# Nanobody replacements against a DUF1798 protein

The target is a DUF1798 domain-containing protein from Peribacillus deserti.

Target sequence: MENRRNRLIQSTEELLELTDQIETIFNQVKEDKQERDFFEEVRPFAEAAKTLTDQWMELALEYVREENPKHIYKEQIEQAGELISTCSVQAFFPSTSLKRFKNQLQSIRYTLQAILLHIKDR

Starting nanobody, numbered sequentially along the chain like the target: QVQLVESGGGLVQAEGSLRLSCLVSGDVPGYIFMGWYRQAPGKQREFVARIDLFGGTKYADSVRGRFTISKDNSKKTLYLQMGSLQPEDTAVYYCRLIASEDYWGQGTQVTVSS

The predicted pose of the binder on its target:
């Protein structure tokens, strides 16, 4: 109830910070044009990102189910989770499209920020 | 297996200082955050500070300017330097590591007397 809303706030803020880390990786990889080792760097990062994202998904989907917030839907939460997983891998490849990648990050941030604003209004 | 062991807690007078340590044992190939959380009696666990894989830091407003998080990768240790301690900082302090799993330590007690 109150505890679950606080956990969702904290988890959502952690995902916003993860999104910033993903963008930092992307910018560094674009600049140096060096592919990273998949097993030593990409996979461990993506697994850590999945751990955090799965925790958030559970809390966010429960919030939507139990509180039925206006203009926040199950599908947006599921899409944000999928995009975070995709971006957490794509960030490590120099060939990743700049425009498409930045648009995906913007979509992630929009959903996360919408959740934070809605929780504060309640 | 990965384990987090906190140390450095204790009893200290107001305005005093403590340094908490969190030793990471085991092999952790990668992570996104390490951090400190605390729980006072009868309260919810709350965020204190975290450090990302690039050294970027974030602090709770209540500790900003008084606490400093840092890490020493060669010692596999996370630190929390706590200064200007007040009775309101009394809590069990927990270390957290977000990697392939979400790891938590068992906690270390910090008690600040007036």
């Amino acid at each position: 109830m109150e505890n679950r809303r606080n956990r969702l706030i904290q988890s959502t803020e952690e995902l916003l910070e993860l999104t910033d880390q993903i963008e930092t990786i992307f910018n560094q990889v674009k600049e140096d044009k060096q592919e990273r080792d998949f097993f030593e760097e990409v996979r461990p990062f993506a697994e850590a990102a999945k751990t955090l994202t799965d925790q958030w998904m559970e809390l966010a989907l429960e919030y939507v189910r139990e509180e039925n917030p206006k203009h926040i839907y199950k599908e947006q939460i599921e899409q944000a989770g999928e995009l975070i997983s995709t971006c957490s891998v794509q960030a490590f490849f120099p060939s990743t499209s700049l425009k498409r990648f930045k648009n995906q990050l913007q979509s992630i941030r929009y959903t996360l920020q919408a959740i934070l604003l809605h929780i504060k209004d309640r | 297996q990965v384990q987090l062991v906190e140390s450095g807690g204790g009893l200290v007078q107001a305005e005093g200082s403590l340094r908490l340590s969190c030793l990471v044992s085991g092999d952790v190939p990668g992570y996104i955050f390490m951090g400190w959380y605390r729980q006072a009696p009868g309260k919810q666990r709350e965020f204190v500070a975290r450090i990302d894989l690039f050294g970027g830091t974030k602090y709770a407003d209540s500790v900003r300017g008084r606490f400093t998080i840092s890490k020493d990768n060669s010692k596999k240790t996370l630190y929390l330097q706590m200064g200007s301690l007040q009775p309101e900082d009394t809590a069990v302090y927990y270390c957290r590591l977000i990697a392939s799993e979400d790891y938590w330590g068992q906690g270390t007690q910090v008690t600040v007397s007036s």

Every structure and binding outcome here comes from a prediction model, not from measurement.

## Design 1: R50Y

The likely effect of R50Y is that binding gets neither stronger nor weaker. In the binder's CDR2, Arg50 forms salt bridges with the target's Glu14 and Glu17. Tyrosine gives these up but rests against Glu17 and hydrogen-bonds to it, which may compensate, even though the binder's Asp52 now lies close to that same negative charge. The starting design remains the current lead.

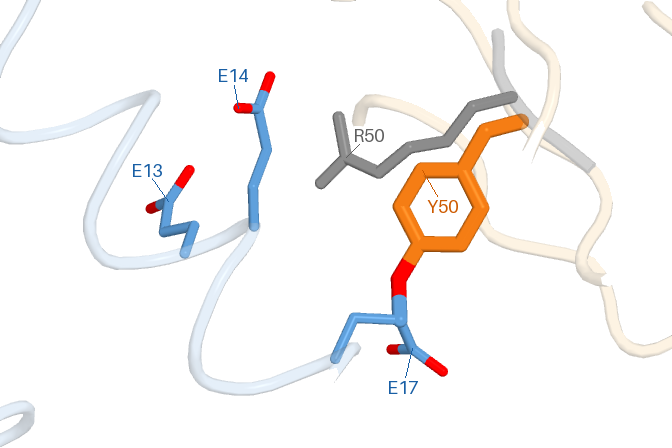
R50Y near target Glu13, Glu14 and Glu17, with the old side chain in gray, the new one in orange and target residues in blue. Each close-up shows one of several predicted models, with close polar atoms joined by dashes; the text follows the consensus of the predictions, so the two can differ.

## Design 2: K58L and R96Y

Should the binder carry K58L and R96Y, its predicted affinity falls sharply. In the current lead, CDR2's Lys58 lies against target Glu17, while CDR3's Arg96 forms a salt bridge with target Glu14 and a hydrogen bond with Gln55. The variant has no reliable placement. Removing positive charge opposite an acidic surface is a plausible cause, but neither replacement can be singled out.

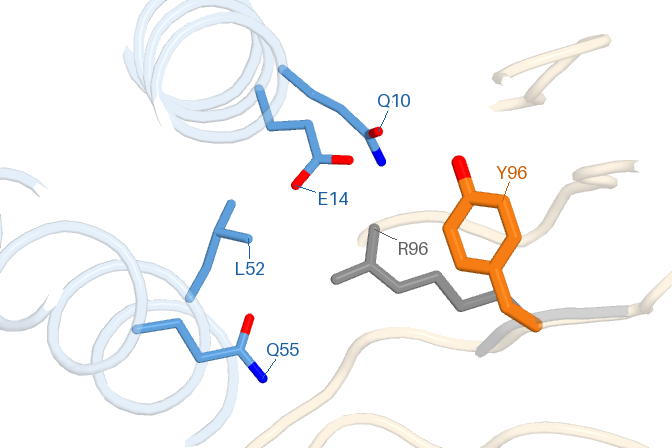
R96Y, laid onto the earlier design's pose, with target Gln10, Glu14, Leu52 and Gln55.

## Design 3: G30Q

The binder is changed by G30Q, with no net effect on modelled binding. Gly30 in CDR1 only grazes target Pro44. Glutamine reaches far enough to lean on that ring, but the binder's neighboring Pro29 loses its own contact with it. This looks like an even trade, and Gly30 stays.

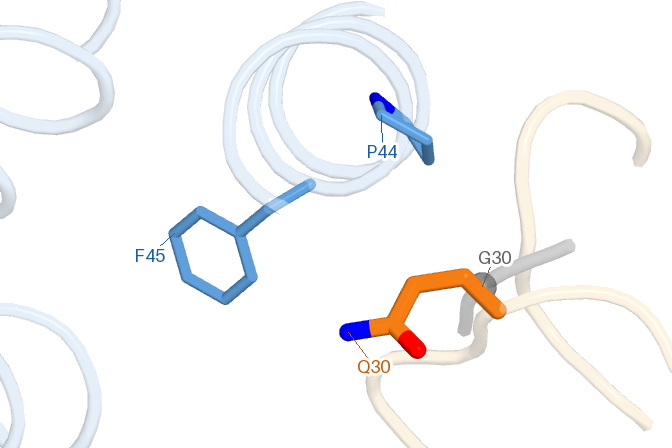
G30Q beside target Pro44 and Phe45.

## Design 4: R50G

Predicted affinity following R50G turns out lower. Glycine has no side chain to take over Arg50's contacts with target Glu14 and Glu17, and the binder's Phe33 also loses touch with Glu14, Glu17 and Leu52. Since tyrosine is tolerated, position 50 seems to need a large side chain that reaches the acidic patch, though not necessarily a charged one.

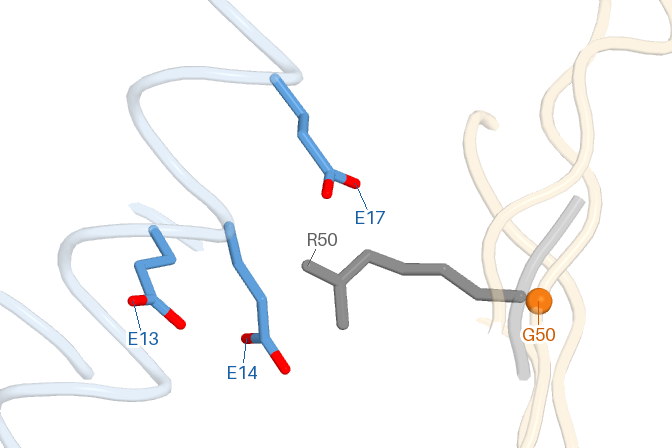
R50G opposite target Glu13, Glu14 and Glu17.

## Design 5: R50G and F54N

R50G with F54N: a much worse binder in the prediction, with no dependable pose. Besides losing Arg50, this design removes the CDR2 ring that covers target Gln21, Thr24 and Ile25. The drop exceeds that of R50G alone, suggesting that small, polar asparagine is a poor substitute for Phe54, at least once Arg50 is gone.

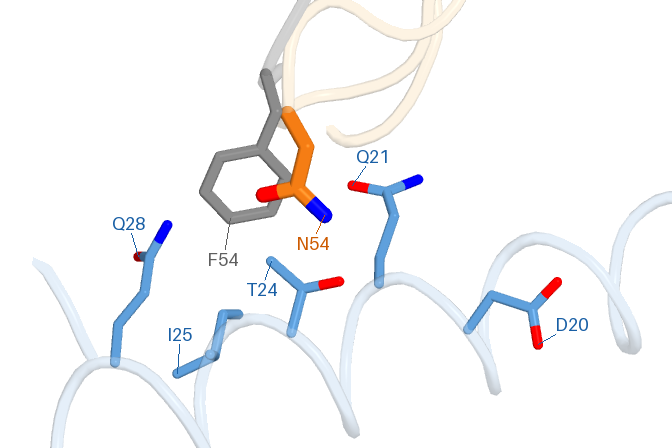
F54N, laid onto the earlier design's pose, with target Asp20, Gln21, Thr24, Ile25 and Gln28.

## Design 6: R96F and D102G

The likely effect of R96F and D102G is that binding gets far weaker. Both CDR3 residues originally hydrogen-bond to target Gln55, and Arg96 also pairs with Glu14. Neither phenylalanine nor glycine has a side chain capable of such bonds, and the model cannot settle on a complex. How the loss divides between the replacements is unknown.

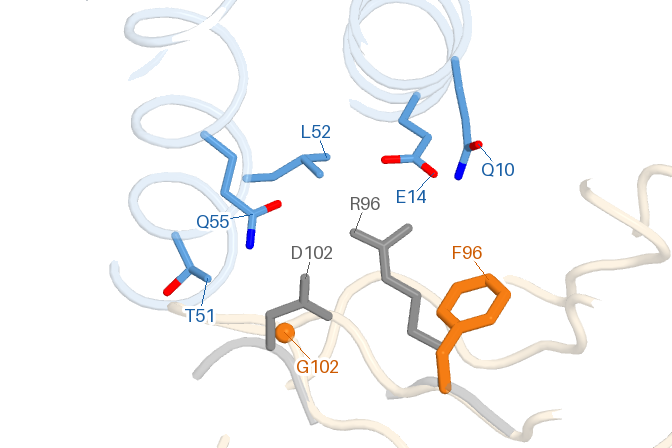
R96F and D102G, laid onto the earlier design's pose, with target Gln10, Glu14, Thr51, Leu52 and Gln55.

## Design 7: F33Y

Should the binder carry F33Y, its affinity is expected to fall. Phe33 in CDR1 sits against target Glu14, Glu17 and Leu52. Tyrosine adds only a hydroxyl, which may be hard to accommodate there, but the variant's pose is too uncertain to confirm that.

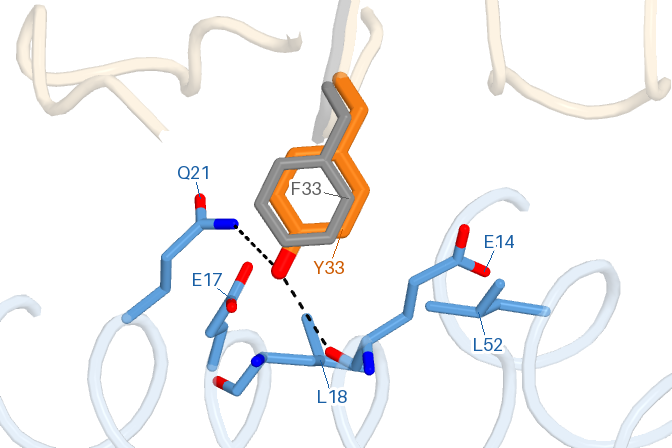
F33Y among target Glu14, Glu17, Leu18, Gln21 and Leu52.

## Design 8: I98M

The binder is changed by I98M, and what follows is a large enhancement of predicted binding. Ile98 in CDR3 touches target Leu52, whereas methionine lies across both Thr51 and Leu52. Its longer, unbranched, flexible side chain probably fits this stretch of helix better.

The gain comes even though the binder's Phe33 loses contact with target Glu17 and Leu52, and its Ala99 loses a backbone hydrogen bond to Thr51. This design becomes the current lead.

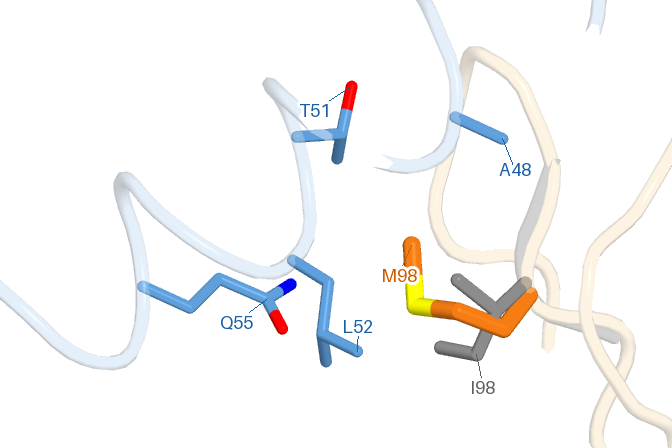
I98M with target Ala48, Thr51, Leu52 and Gln55.

## Design 9: F33I and T57I

Computed affinity following F33I and T57I turns out far lower. In the current lead, Phe33 rests on target Glu14, while CDR2's Thr57 makes no lasting contact. With isoleucine at both positions there is no trustworthy pose, and this design alone cannot show which replacement matters more.

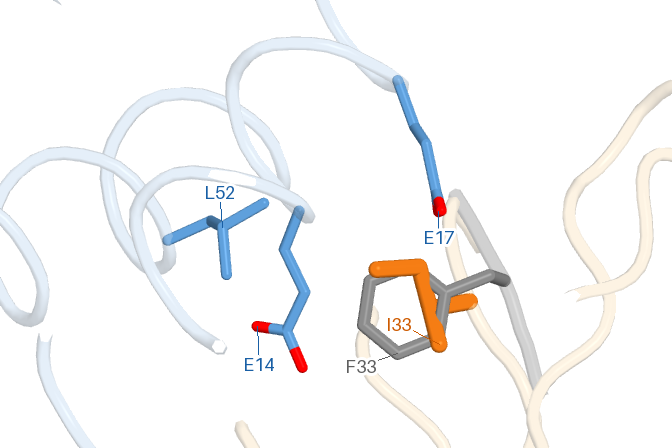
F33I near target Glu14, Glu17 and Leu52.

## Design 10: F33I

F33I alone: a much worse predicted binder. Isoleucine still touches target Glu14, but the interface shifts around it. The binder's Arg50 gains a hydrogen bond to target Gln10 and a salt bridge with Glu13, while its Leu53 leaves target Phe45. The flat ring may help seat the surrounding loops in a way that a branched side chain cannot.

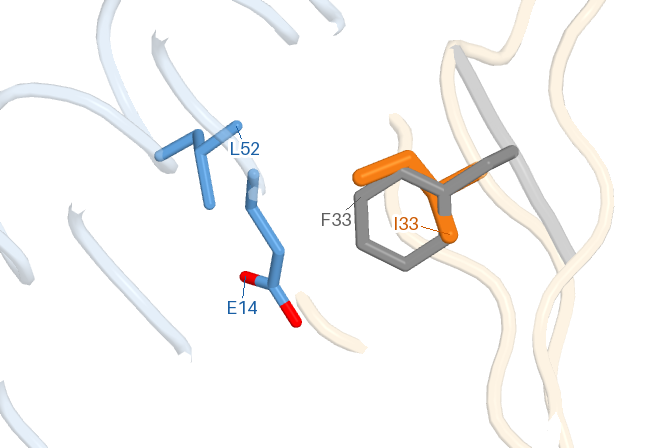
F33I with target Glu14 and Leu52.

## Design 11: R96T and S100N

The likely effect of R96T and S100N is a steep weakening of binding, and no convincing complex emerges. Threonine is short and neutral, so it cannot reproduce Arg96's salt bridge with target Glu14. Ser100, also in CDR3, bonds to target Thr51 through its backbone, which asparagine could in principle preserve. That makes Arg96 the stronger suspect, although it is never replaced alone.

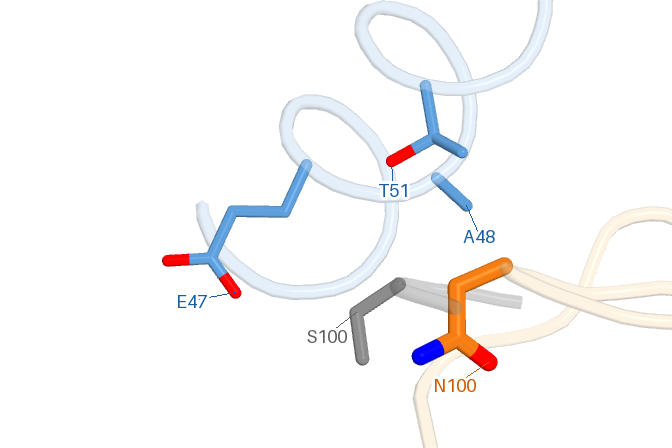
S100N near target Glu47, Ala48 and Thr51.

## Design 12: T57I

Should the binder carry T57I alone, its modelled affinity falls. Neither threonine nor isoleucine makes a steady contact with the target, so the contacts do not explain the loss. Both halves of Design 9 are thus unfavorable separately, with F33I the more costly.

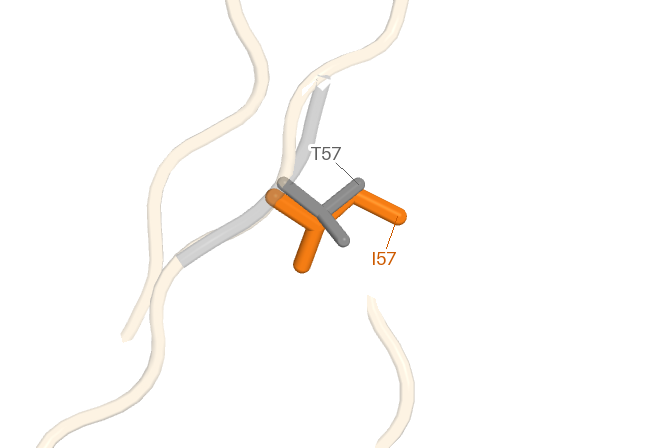
T57I, with no target residue close enough to be drawn.

## Design 13: M98I and S100D

The binder is changed by M98I and S100D, and predicted binding is severely impaired. Methionine's contact with target Thr51 and Leu52 gives way to isoleucine's faint touch on Ala48 and Leu52. Asp100 keeps the backbone hydrogen bond to Thr51, but the binder's Pro29 loses target Pro44. Undoing the gain of Design 8 could explain much of this, leaving the aspartate's own effect unresolved.

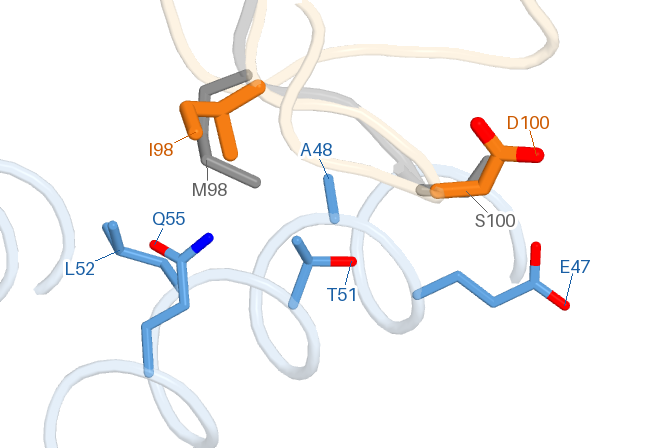
M98I and S100D with target Glu47, Ala48, Thr51, Leu52 and Gln55.

## Design 14: E101G

Predicted affinity following E101G turns out higher. Glu101 in CDR3 merely brushes target Thr51, and glycine makes no steady contact, so no new interaction accounts for the gain. Removing a negative charge may help against this acidic face, or glycine may let the loop turn more comfortably. E101G joins I98M in the current lead.

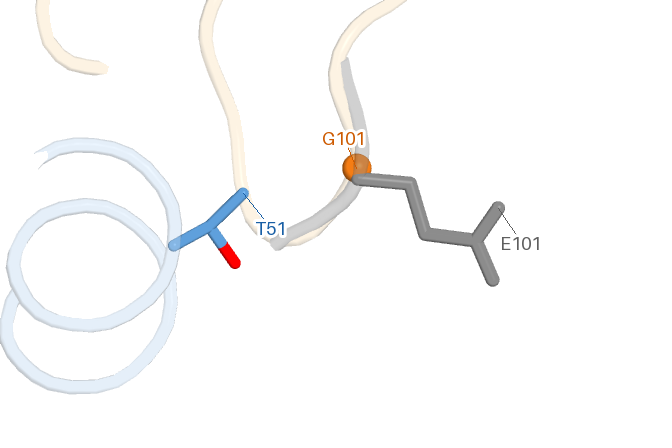
E101G near target Thr51.

## Design 15: I32H

I32H: a far worse binder, by prediction. Ile32 in CDR1 nestles among target Leu18, Ala48 and Leu52, and its backbone hydrogen-bonds to Gln21. Histidine keeps that bond and the Leu18 contact but loses Ala48 and Leu52. A polar ring seems ill suited to this hydrophobic patch, and an added contact between the binder's Arg50 and target Glu17 does not make up for it.

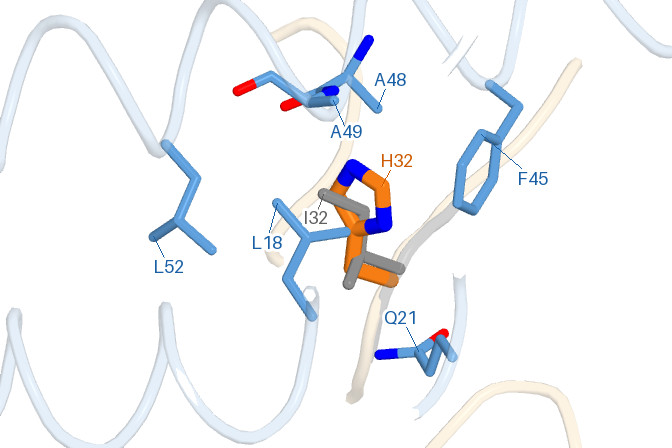
I32H among target Leu18, Gln21, Phe45, Ala48, Ala49 and Leu52.

## Design 16: G56K and K58H

The likely effect of G56K and K58H is that binding gets stronger. In CDR2, Gly56 has no steady target contact, while the new lysine just reaches target Asp20. His58 rests against target Glu17, as Lys58 did. Moving a positive charge toward Asp20 may help, as may the fit of the histidine ring, but the credit belongs to the pair. Both replacements enter the current lead.

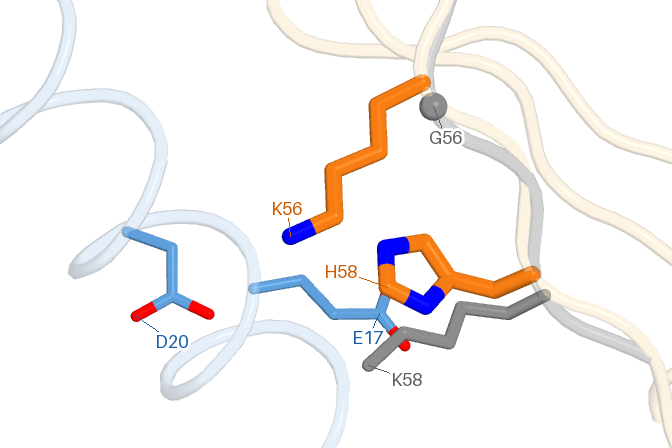
G56K and K58H with target Glu17 and Asp20.

## Design 17: I32Y

Should the binder carry I32Y, its computed affinity drops steeply. Ile32 here contacts target Leu18, Phe45, Ala48 and Leu52. Tyrosine touches Leu18, Gln21 and Leu52 and hydrogen-bonds to the backbone of Leu18, but gives up Phe45, Ala48 and the backbone bond to Gln21. As with histidine, a polar aromatic side chain appears to fit this patch less well than compact, nonpolar isoleucine.

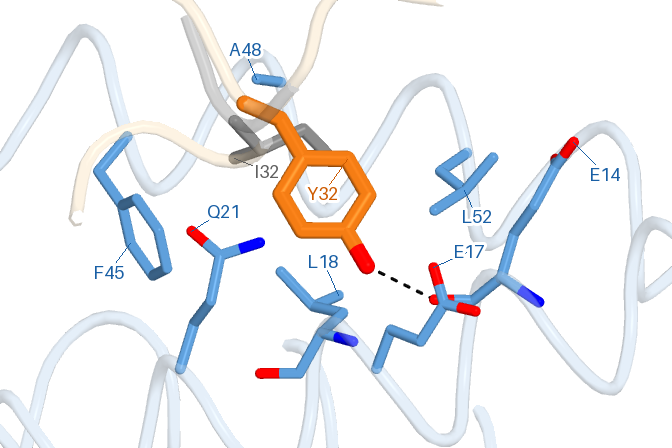
I32Y with target Glu14, Glu17, Leu18, Gln21, Phe45, Ala48 and Leu52.

## Design 18: F33V

The binder is changed by F33V, bringing a large impairment of modelled binding. Phe33 touches target Glu14 and Leu52 in the current lead, while valine holds on to neither. The binder's His58 gains a hydrogen bond to target Glu17, but its framework Gln44 loses one to target Asn6. Together with the isoleucine and tyrosine results, this suggests a site that suits an unsubstituted aromatic ring.

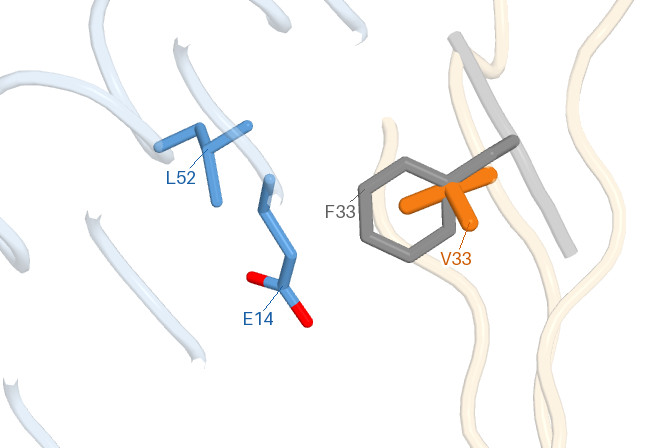
F33V with target Glu14 and Leu52.

## Design 19: H58R

Predicted affinity following H58R turns out essentially unchanged. Arginine keeps histidine's contact with target Glu17 and adds salt bridges to Glu17 and Asp20. Such pairs may repay little more than the cost of shedding water and restraining a flexible side chain. The current lead keeps His58.

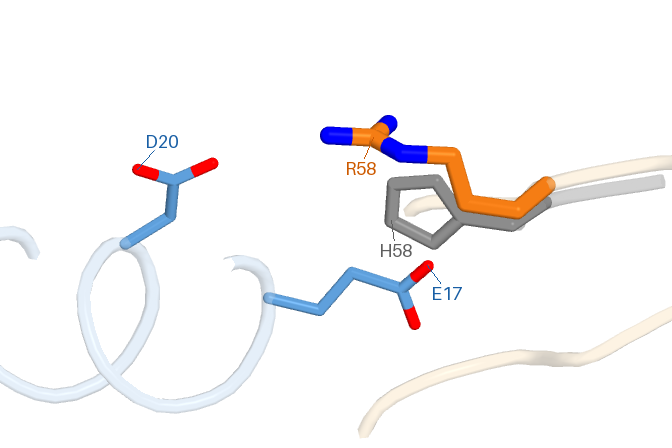
H58R with target Glu17 and Asp20.

## What this target wants from a binder

The best design overall is Design 16, which carries G56K, K58H, I98M and E101G. It has a confidently modelled interface and is predicted to bind far better than the starting nanobody.

Final sequence: QVQLVESGGGLVQAEGSLRLSCLVSGDVPGYIFMGWYRQAPGKQREFVARIDLFGKTHYADSVRGRFTISKDNSKKTLYLQMGSLQPEDTAVYYCRLMASGDYWGQGTQVTVSS

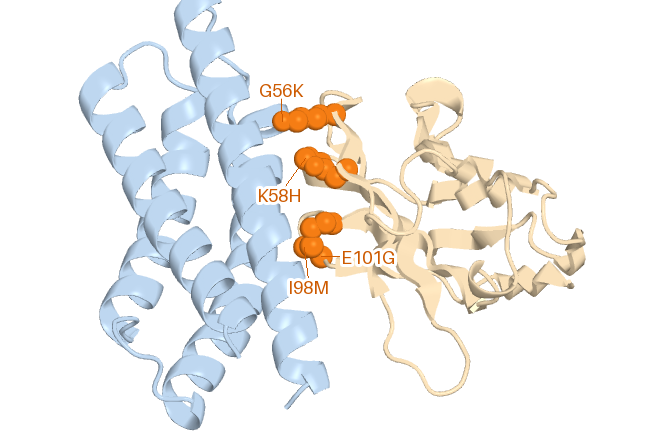
The final complex, with the target in pale blue, the binder in pale orange and the side chains that differ from the start as orange spheres.

The predictions favor well-fitted nonpolar side chains at the center of the interface. The binder's Ile32 fills the patch formed by target Leu18, Phe45, Ala48 and Leu52, and its Phe33 spans target Glu14 and Leu52. Met98, the largest single gain, covers target Thr51 and Leu52. Nearby, the binder's Phe54 lies over target Gln21, Thr24 and Ile25.

Opposite the target's Glu14, Glu17 and Asp20, they favor long side chains that carry positive charge or donate hydrogen bonds. That means arginine or tyrosine at binder position 50, Lys56 together with histidine or arginine at 58, and probably Arg96, since every double replacement that removes it fares badly. Glycine is preferred to glutamate at 101.

The predictions argue against polar rings at binder position 32, smaller branched side chains or tyrosine at 33, glycine at 50 and isoleucine at 57. Extra salt bridges and hydrogen bonds bring no dependable gain, and are not worth disturbing the fit of Ile32, Phe33 and Met98.